Side-chain substitutions in an antibody Fv against a hemerythrin-like protein

Our target is the hemerythrin-like domain-containing protein from Deltaproteobacteria bacterium.

Target sequence: MTSFDALESAHRDIVPRLQMLCDAVRDAGEKDQLVFFDEIRVRIEKAHSVDELLEPFMALSTSAFRGFAMNWESIAILDEVLETSSHISEILARGEETVH

Starting Fv, with heavy chain (HC) and light chain (LC) each numbered sequentially: VH: QVQLVQSGAEVKKPGASVKVSCKASGYGFFMSFISWVRQAPGQGLEWMGWIEAFLGLTNYAQKLQGRVTMTTDTSTSTAYMELRSLRSDDTAVYYCARGLHSIPTLILLWGRGTLVTVSS VL: DIQMTQSPSSVSASVGDRVTITCRASQGISDRLAWYQQKPGKAPKLLIYAASRLQSGVPSRFSGSGSGTDFTLTISSLQPEDFATYYCQQFYSSHVTFGGGTKVEIK

The two are predicted to dock like this:
């Protein structure tokens, strides 16, 4: 393994989990949560470069400040999304020299 | 394995400052929240505040506003808590603690604690 | 800030006893309540979150119940390793508060 592809990782690992989150919050009837997370999902899905990940990742990082009353199923999915986004962000901040 | 490793015990005089470090490993430090909680000898737990590592946003307990500064260094995955103008009643064990990414106030993991003794 | 009133402040009990600890919030906090165990010289350890959900690795003799303002931690059959101080904590508001603690001691 010679390099990390942040865009591919975001598409492969984050977009499907954000879809699961959107499905969970939709099933819970949480319209404000759905709007917030679906906009992020779409922006990541349509990103063509690592630079285009910055804004949706910053939006994800604000999730805790939104005052959402999330059910525990949705919290669990969101925590996975945030952990993965945090990992990708850390690799990007350290550059290629931190990849094995 | 998720770990929070804190700096060693400190002895300070009143009026001084102390800066306690907390190095995180084994977990995504970006978008994480580090809370600081202290416990005076024989007393209960007192929340001091939290910092969000990616944005650097802080939320301090009102009692400590103006005396506490929390910072992070994302390149080393380390959080810091600085308490200024120390008084003898600031003698306590200071814990760093990791919150859930989506609910920073739900504390999942605690550091071992750092004893800070303030004596004249 | 949301005040958390924990009672009793201490309890003297024997191995095998059922121990019940209560925690009351000054306002409704839904299920946003956690319980911690702390042994002398050690950091607190999460036992229960969301009022009733056991953290991984916590023995089933621990249980939690309640919602809104009134919460209970129960140890169904006290074991020697359960002699410790127990704290409730609300995580409903952006400012964390803890109960005053309940020390469980050997009778």
């Amino acid at each position: 393994m010679t390099s990390f592809d942040a865009l591919e990782s975001a598409h492969r690992d984050i977009v499907p989990r954000l879809q699961m989150l959107c499905d969970a919050v939709r099933d819970a009837g949480e319209k404000d949560q759905l709007v917030f997370f679906d906009e992020i999902r779409v922006r990541i899905e349509k990103a063509h470069s690592v630079d285009e990940l910055l804004e949706p990742f910053m939006a994800l990082s604000t999730s805790a400040f939104r005052g959402f009353a999330m059910n525990w199923e949705s919290i669990a999915i969101l925590d996975e999304v945030l952990e993965t986004s945090s990992h990708i962000s850390e690799i990007l901040a350290r550059g290629e020299e931190t990849v094995h | 394995q998720v770990q929070l490793v804190q700096s060693g015990a400190e002895v300070k005089k009143p009026g001084a400052s102390v800066k306690v470090s907390c190095k995180a490993s084994g977990y995504g430090f970006f978008m994480s929240f580090i809370s600081w909680v202290r416990q005076a000898p024989g007393q209960g737990l007192e929340w001091m505040g939290w910092i969000e590592a990616f944005l650097g946003l802080t939320n301090y307990a009102q009692k400590l506003q103006g005396r506490v500064t929390m910072t992070t260094d994302t390149s080393t995955s380390t959080a810091y808590m600085e308490l200024r103008s120390l008084r003898s009643d600031d003698t306590a064990v200071y814990y760093c603690a990791r919150g859930l990414h989506s609910i920073p106030t739900l504390i999942l993991l605690w550091g071992r604690g750092t004893l800070v003794t303030v004596s004249s | 800030d949301i005040q958390m009133t924990q009672s009793p402040s201490s309890v003297s009990a024997s191995v095998g006893d059922r121990v019940t600890i209560t925690c009351r919030a000054s306002q409704g906090i839904s299920d946003r309540l956690a319980w911690y165990q702390q042994k002398p010289g050690k950091a607190p350890k999460l036992l229960i979150y969301a009022a009733s959900r056991l953290q991984s690795g916590v023995p089933s003799r621990f249980s939690g119940s309640g919602s809104g303002t009134d919460f209970t931690l129960t140890i169904s059959s006290l074991q020697p390793e359960d002699f410790a101080t127990y704290y409730c904590q609300q995580f409903y508001s952006s400012h964390v508060t803890f109960g005053g603690g309940t020390k469980v001691e050997i009778k």

However plausible they look, the structures and binding effects here are computed, not measured.

1. We begin with HC glycine 28 to aspartate and HC proline 104 to valine. The glycine backbone hydrogen-bonds to target Glu83 and Ser86, and the proline rests against target Ala64. Predicted affinity falls, so the starting design remains the parent sequence. The aspartate touches target Ser86 and bonds to His87, but lies close to Glu90, while the valine loses Ala64. Charge repulsion and lost packing could both contribute.

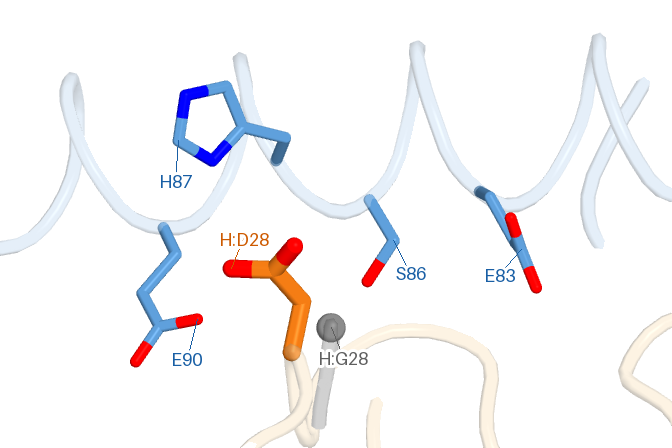
HC glycine 28 to aspartate, with the old residue gray, the new one orange, and target Glu83, Ser86, His87 and Glu90 blue. These views use one predicted model apiece and draw its polar contacts as dashes; the text goes by what most predictions agree on, which may be fewer bonds.

2. Next come HC phenylalanine 30 to arginine and LC arginine 32 to glutamate. The phenylalanine lies along target Ser86, Ser89, Glu90 and Ala93; LC Arg32 touches target Trp72 and bonds to the Met70 backbone. The predicted effect is negative, and we keep neither. HC Arg30 stops packing against target Ser86 and Glu90, though its backbone bonds to the latter, and LC Glu32 has no lasting contact. Arginine may cover this helix less well than a ring, but the glutamate could also be responsible.

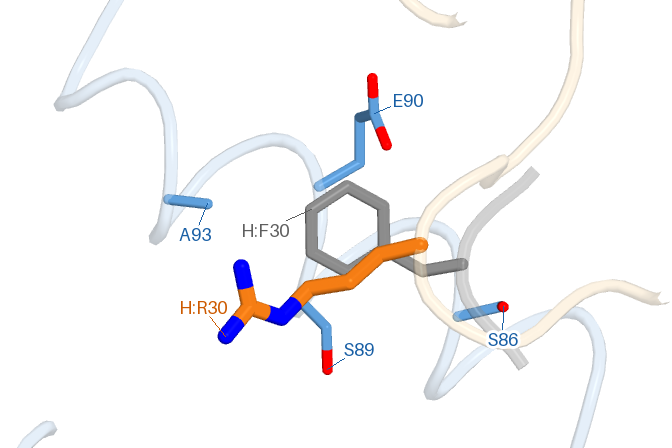
HC phenylalanine 30 to arginine, beside target Ser86, Ser89, Glu90 and Ala93.

3. Now take LC arginine 32 to methionine alone, again replacing a partner of target Met70 and Trp72. Predicted affinity holds steady, and the parent sequence stays. Methionine keeps neither contact, while elsewhere HC Arg98 forms a salt bridge with target Glu83. The contacts of LC Arg32 therefore seem dispensable, or easily compensated.

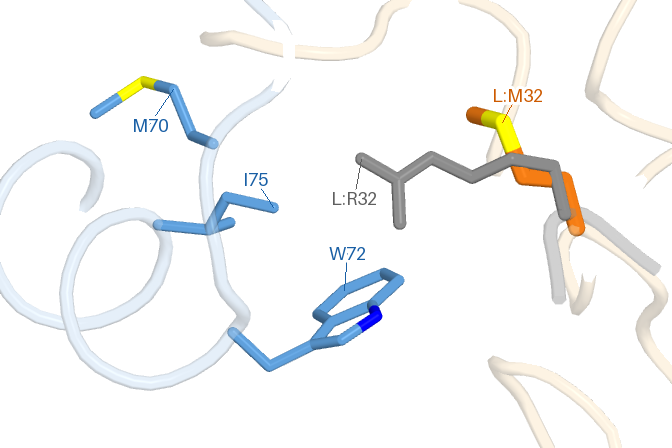
LC arginine 32 to methionine, with target Met70, Trp72 and Ile75.

4. HC phenylalanine 30 to tyrosine adds a hydroxyl to the ring lying on target Ser86, Ser89, Glu90 and Ala93. The substitution is computed to be neutral and is not adopted. Tyrosine preserves that packing and the backbone bond to target Ser86, which suggests that the ring does the work and the hydroxyl adds little.

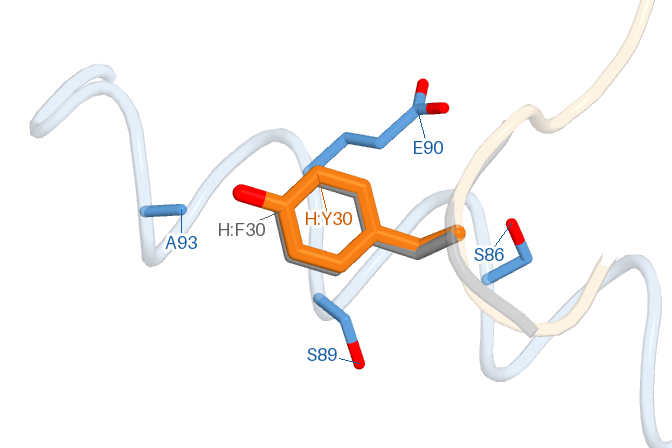
HC phenylalanine 30 to tyrosine, against target Ser86, Ser89, Glu90 and Ala93.

5. This mutant combines HC isoleucine 103 to tyrosine with LC arginine 32 to phenylalanine. The isoleucine touches target Trp72 and Ile75, the arginine Met70 and Trp72. The modelled interaction is about as strong as before, so we retain the parent sequence. HC Tyr103 keeps only target Ile75, and LC Phe32 only target Trp72. New contacts from HC Ser102 to target Ile75 and Asp79 may offset the losses.

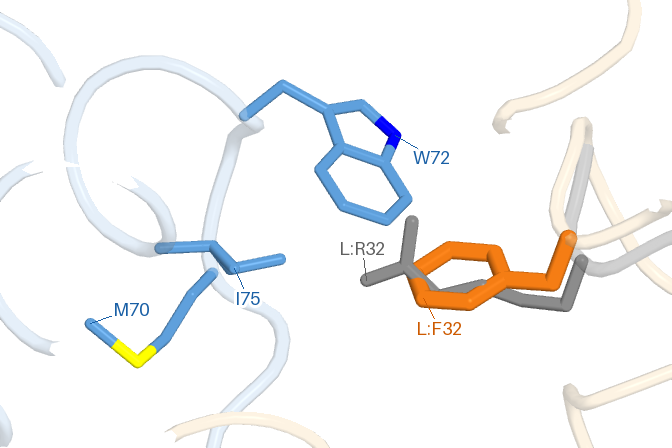
LC arginine 32 to phenylalanine, near target Met70, Trp72 and Ile75.

6. Consider LC aspartate 31 to proline with LC phenylalanine 91 to serine. Both original residues meet target Trp72, the aspartate through a hydrogen bond and the phenylalanine through packing. The modelled interaction gets weaker, and the pair is dropped. Neither replacement holds the target, and LC Arg32 also lets go of target Met70 and Trp72. The likely cause is a loosened pocket around the tryptophan, though we cannot apportion it between the substitutions.

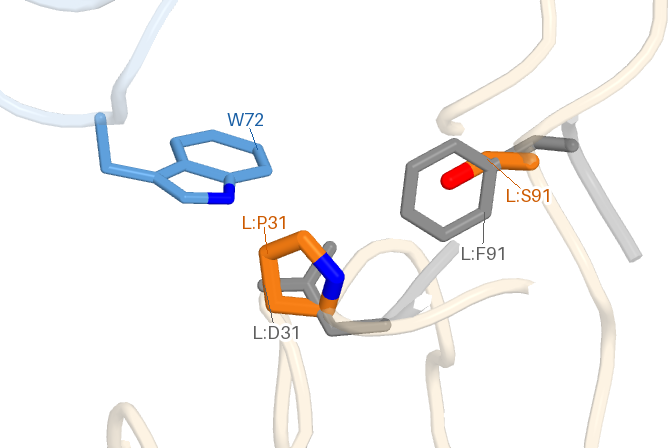
LC aspartate 31 to proline and LC phenylalanine 91 to serine, around target Trp72.

7. Here we have HC histidine 101 to tyrosine and LC serine 94 to glycine. The histidine sits against target Asp79, Leu82 and Glu83, bonding to Glu83 and, through its backbone, to Asp79; the serine has no stable contact. Predicted affinity rises, and this mutant becomes the parent sequence. Tyrosine keeps everything but the Glu83 bond, and the HC Ser102 backbone gains a bond to target Asp79. The larger ring may fit this helix better, although LC Gly94, still out of contact, could contribute indirectly.

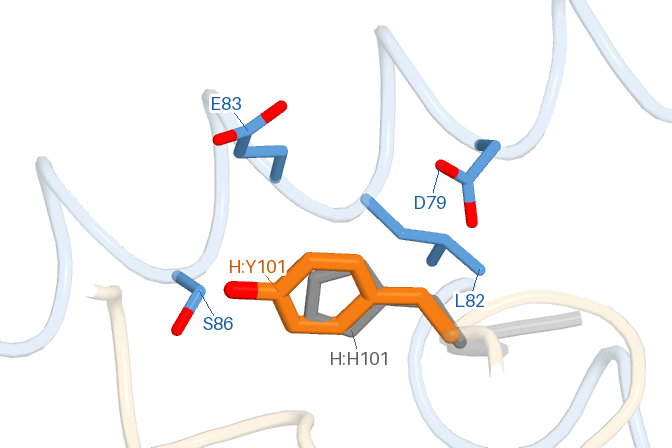
HC histidine 101 to tyrosine, with target Asp79, Leu82, Glu83 and Ser86.

8. HC tyrosine 101 to phenylalanine removes the hydroxyl from the ring covering target Asp79, Leu82 and Glu83. This is computed to be unfavorable, so tyrosine stays. Phenylalanine retains those contacts and adds target Ser86, while the HC Gly28 backbone switches from target Ser86 to Glu90. The hydroxyl appears to matter, but it has no evident bonding partner on the target, and the contacts do not explain why.

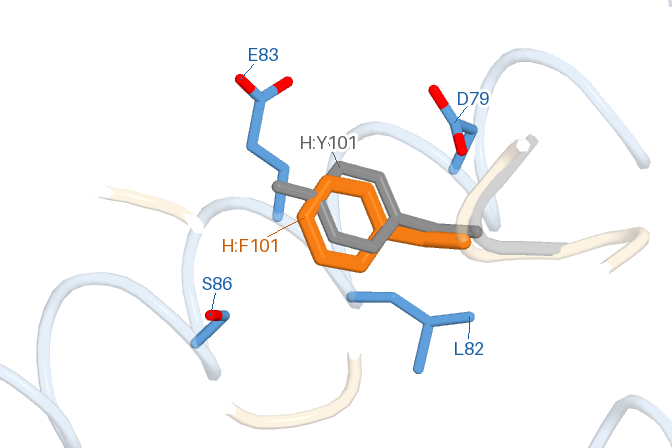
HC tyrosine 101 to phenylalanine, alongside target Asp79, Leu82, Glu83 and Ser86.

9. With LC arginine 32 to tyrosine, we return to the side chain that reaches target Met70 and Trp72. The predicted effect is neutral, and arginine remains. Tyrosine makes no persistent contact with the target. As with methionine, we can infer that this position contributes little.

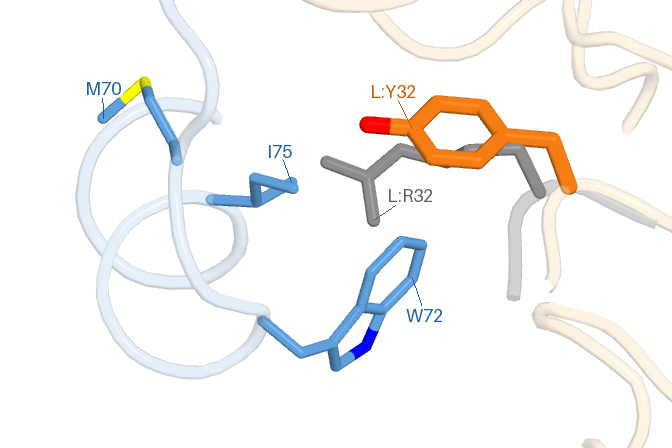
LC arginine 32 to tyrosine, shown with target Met70, Trp72 and Ile75.

10. LC arginine 53 to leucine replaces another residue leaning on target Trp72. Predicted affinity hardly moves, and the parent sequence stands. The shorter leucine loses that contact and nothing else shifts, so the neighbors of this tryptophan are probably not all equally important.

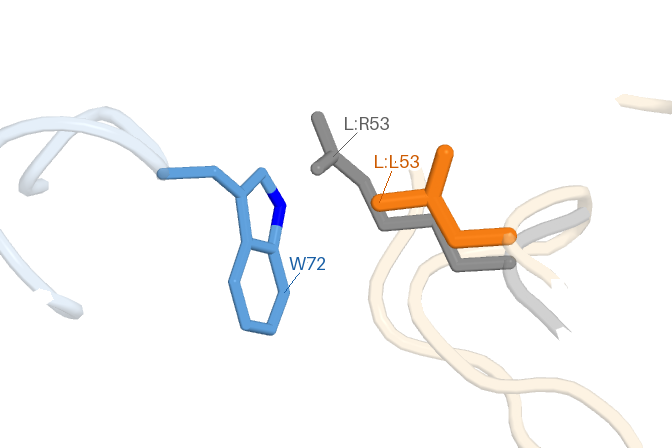
LC arginine 53 to leucine, with target Trp72.

11. Now we make HC methionine 31 to phenylalanine. The methionine lies between helices, touching target Phe57, Ser61, Ser85 and Ser86. The modelled interaction gets stronger, and we carry the substitution forward. Phenylalanine keeps those partners and adds target Met58 and Ser89; HC Leu55 also reaches Met58, and the HC Phe29 backbone bonds to target Glu90. The ring plausibly engages this partly nonpolar, partly serine-lined site more fully than methionine does.

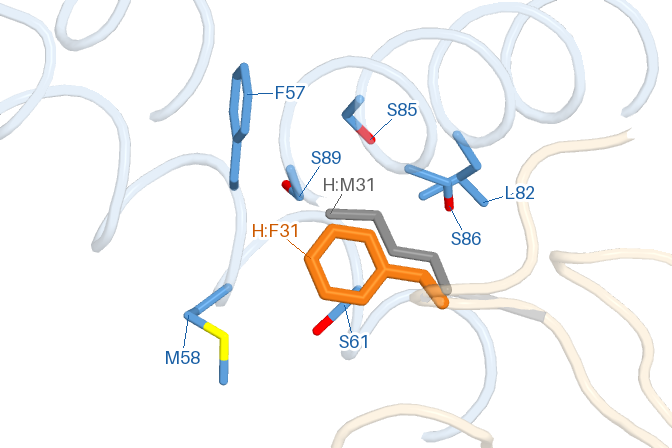
HC methionine 31 to phenylalanine, among target Phe57, Met58, Ser61, Ser85, Ser86 and Ser89.

12. The next mutant pairs HC tyrosine 27 to phenylalanine with HC phenylalanine 33 to valine. The tyrosine only grazes target Glu83 and Glu90, while HC Phe33 covers target Ala64 and Phe65. Together they are computed to make little difference, and neither is kept. HC Phe27 has no steady partner, and the valine holds only target Phe65. Either the Ala64 contact is minor, or new HC Ser102 contacts with target Ile75 and Asp79 may compensate.

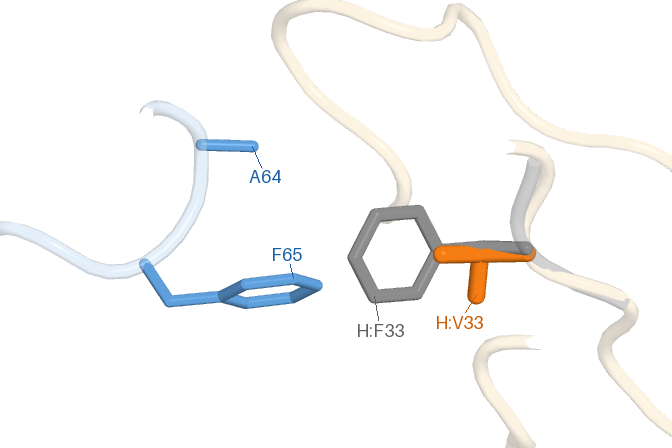
HC phenylalanine 33 to valine, facing target Ala64 and Phe65.

13. We turn to HC leucine 55 to phenylalanine and HC isoleucine 103 to leucine. The first position touches target Met58, the second Trp72 and Ile75. There is no clear change in predicted affinity, so the parent sequence carries on. HC Phe55 adds target Ser61 and HC Leu103 keeps the isoleucine's partners, but the HC Phe31 backbone loses its bond to target Ser86. Gains and losses may roughly cancel.

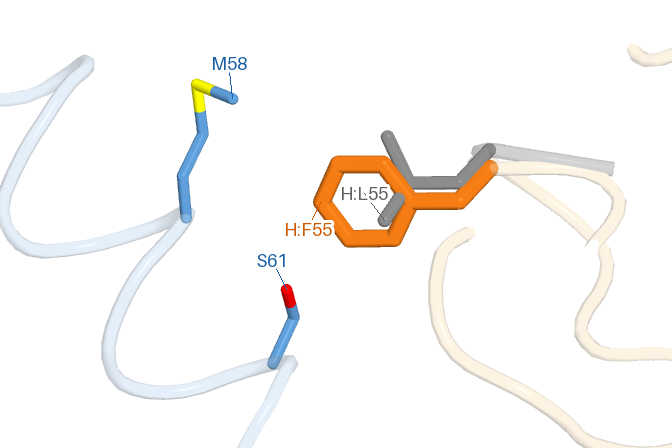
HC leucine 55 to phenylalanine, next to target Met58 and Ser61.

14. HC leucine 57 to isoleucine comes with HC isoleucine 103 to valine. The leucine rests on target Phe65, and HC Ile103 on target Trp72 and Ile75. The modelled interaction stays level, and we leave both aside. HC Ile57 still meets Phe65, while the shorter valine reaches only Ile75. Both positions seem tolerant of modest changes in hydrophobic shape.

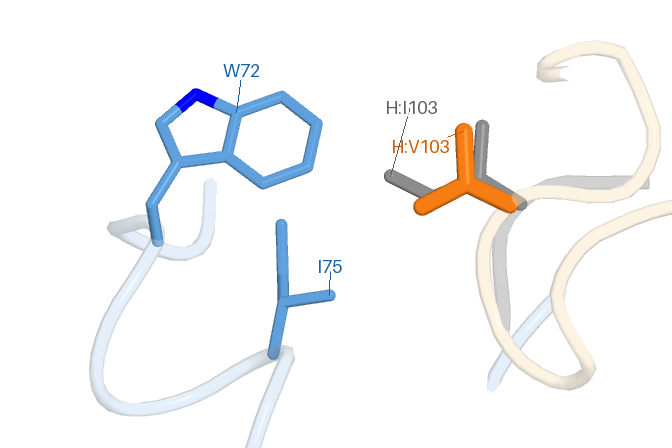
HC isoleucine 103 to valine, beside target Trp72 and Ile75.

15. Take HC glutamate 52 to histidine. The glutamate touches target Phe65 in the starting design but has no stable contact in the current parent sequence. The predicted effect is positive, and histidine joins the parent sequence. It hydrogen-bonds to target Ser61, although HC Leu55 leaves target Met58 and HC framework bonds to target Arg94 disappear. The benefit probably comes from exchanging a charge that has no partner on the target for a side chain that finds one.

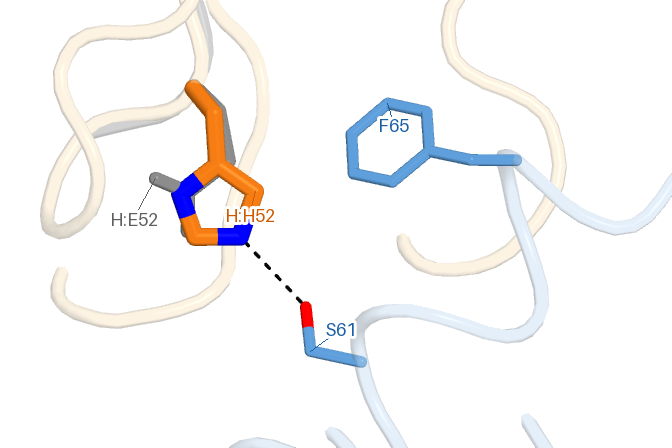
HC glutamate 52 to histidine, with target Ser61 and Phe65.

16. HC phenylalanine 31 to asparagine puts a small amide in place of the ring touching target Phe57, Met58, Ser61, Ser85, Ser86 and Ser89. Predicted affinity is essentially unchanged, and phenylalanine stays. Asparagine gives up much of the packing but hydrogen-bonds to target Ser61, Ser85, Ser86 and the Leu82 backbone. It seems that well-placed polar bonds can serve this site about as well as aromatic bulk.

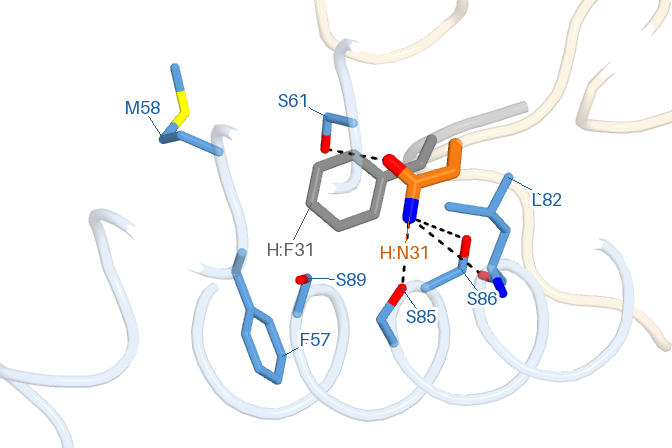
HC phenylalanine 31 to asparagine, among target Phe57, Met58, Ser61, Leu82, Ser85 and Ser86.

The best design overall is mutant 15, whose predicted interaction is far stronger than that of the starting Fv. It carries HC methionine 31 to phenylalanine, HC glutamate 52 to histidine, HC histidine 101 to tyrosine and LC serine 94 to glycine.

Final sequence: VH: QVQLVQSGAEVKKPGASVKVSCKASGYGFFFSFISWVRQAPGQGLEWMGWIHAFLGLTNYAQKLQGRVTMTTDTSTSTAYMELRSLRSDDTAVYYCARGLYSIPTLILLWGRGTLVTVSS VL: DIQMTQSPSSVSASVGDRVTITCRASQGISDRLAWYQQKPGKAPKLLIYAASRLQSGVPSRFSGSGSGTDFTLTISSLQPEDFATYYCQQFYSGHVTFGGGTKVEIK

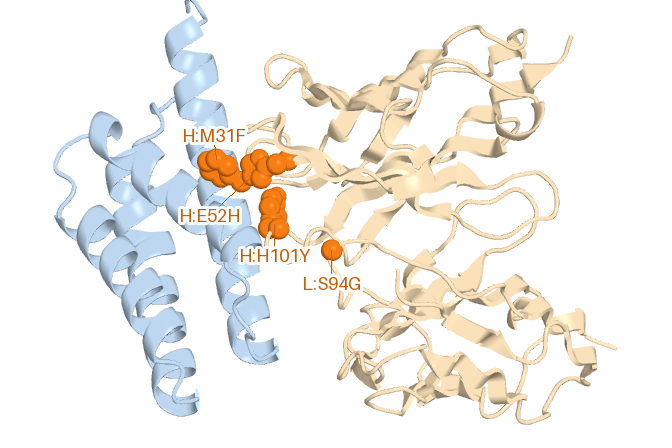
The whole final complex, with the target pale blue, the binder pale orange and side chains that differ from the start as orange spheres.

So what does this target want from a binder? The predictions favor rings laid against its helices, supported by well-placed hydrogen bonds. At HC 30 that means phenylalanine or tyrosine, and at HC 101 tyrosine rather than phenylalanine, over target Asp79, Leu82 and Glu83. At HC 31 they favor phenylalanine to fill the site around target Ser61, Ser85 and Ser86, or equally asparagine to bond with it. At HC 52 they prefer histidine, which reaches target Ser61, to glutamate.

They also favor keeping target Trp72 enclosed, with LC Asp31 as a hydrogen-bond partner and LC Phe91 as an aromatic neighbor. LC 32 and LC 53 allow more freedom, and HC 33, 55, 57 and 103 accept the alternative hydrophobic or aromatic side chains tried.

The warnings come mostly from paired substitutions, so individual blame is uncertain. The predictions discourage stripping LC 31 and LC 91 away from the tryptophan, placing aspartate at HC 28 near target Glu90 while replacing HC Pro104, and combining arginine at HC 30 with glutamate at LC 32.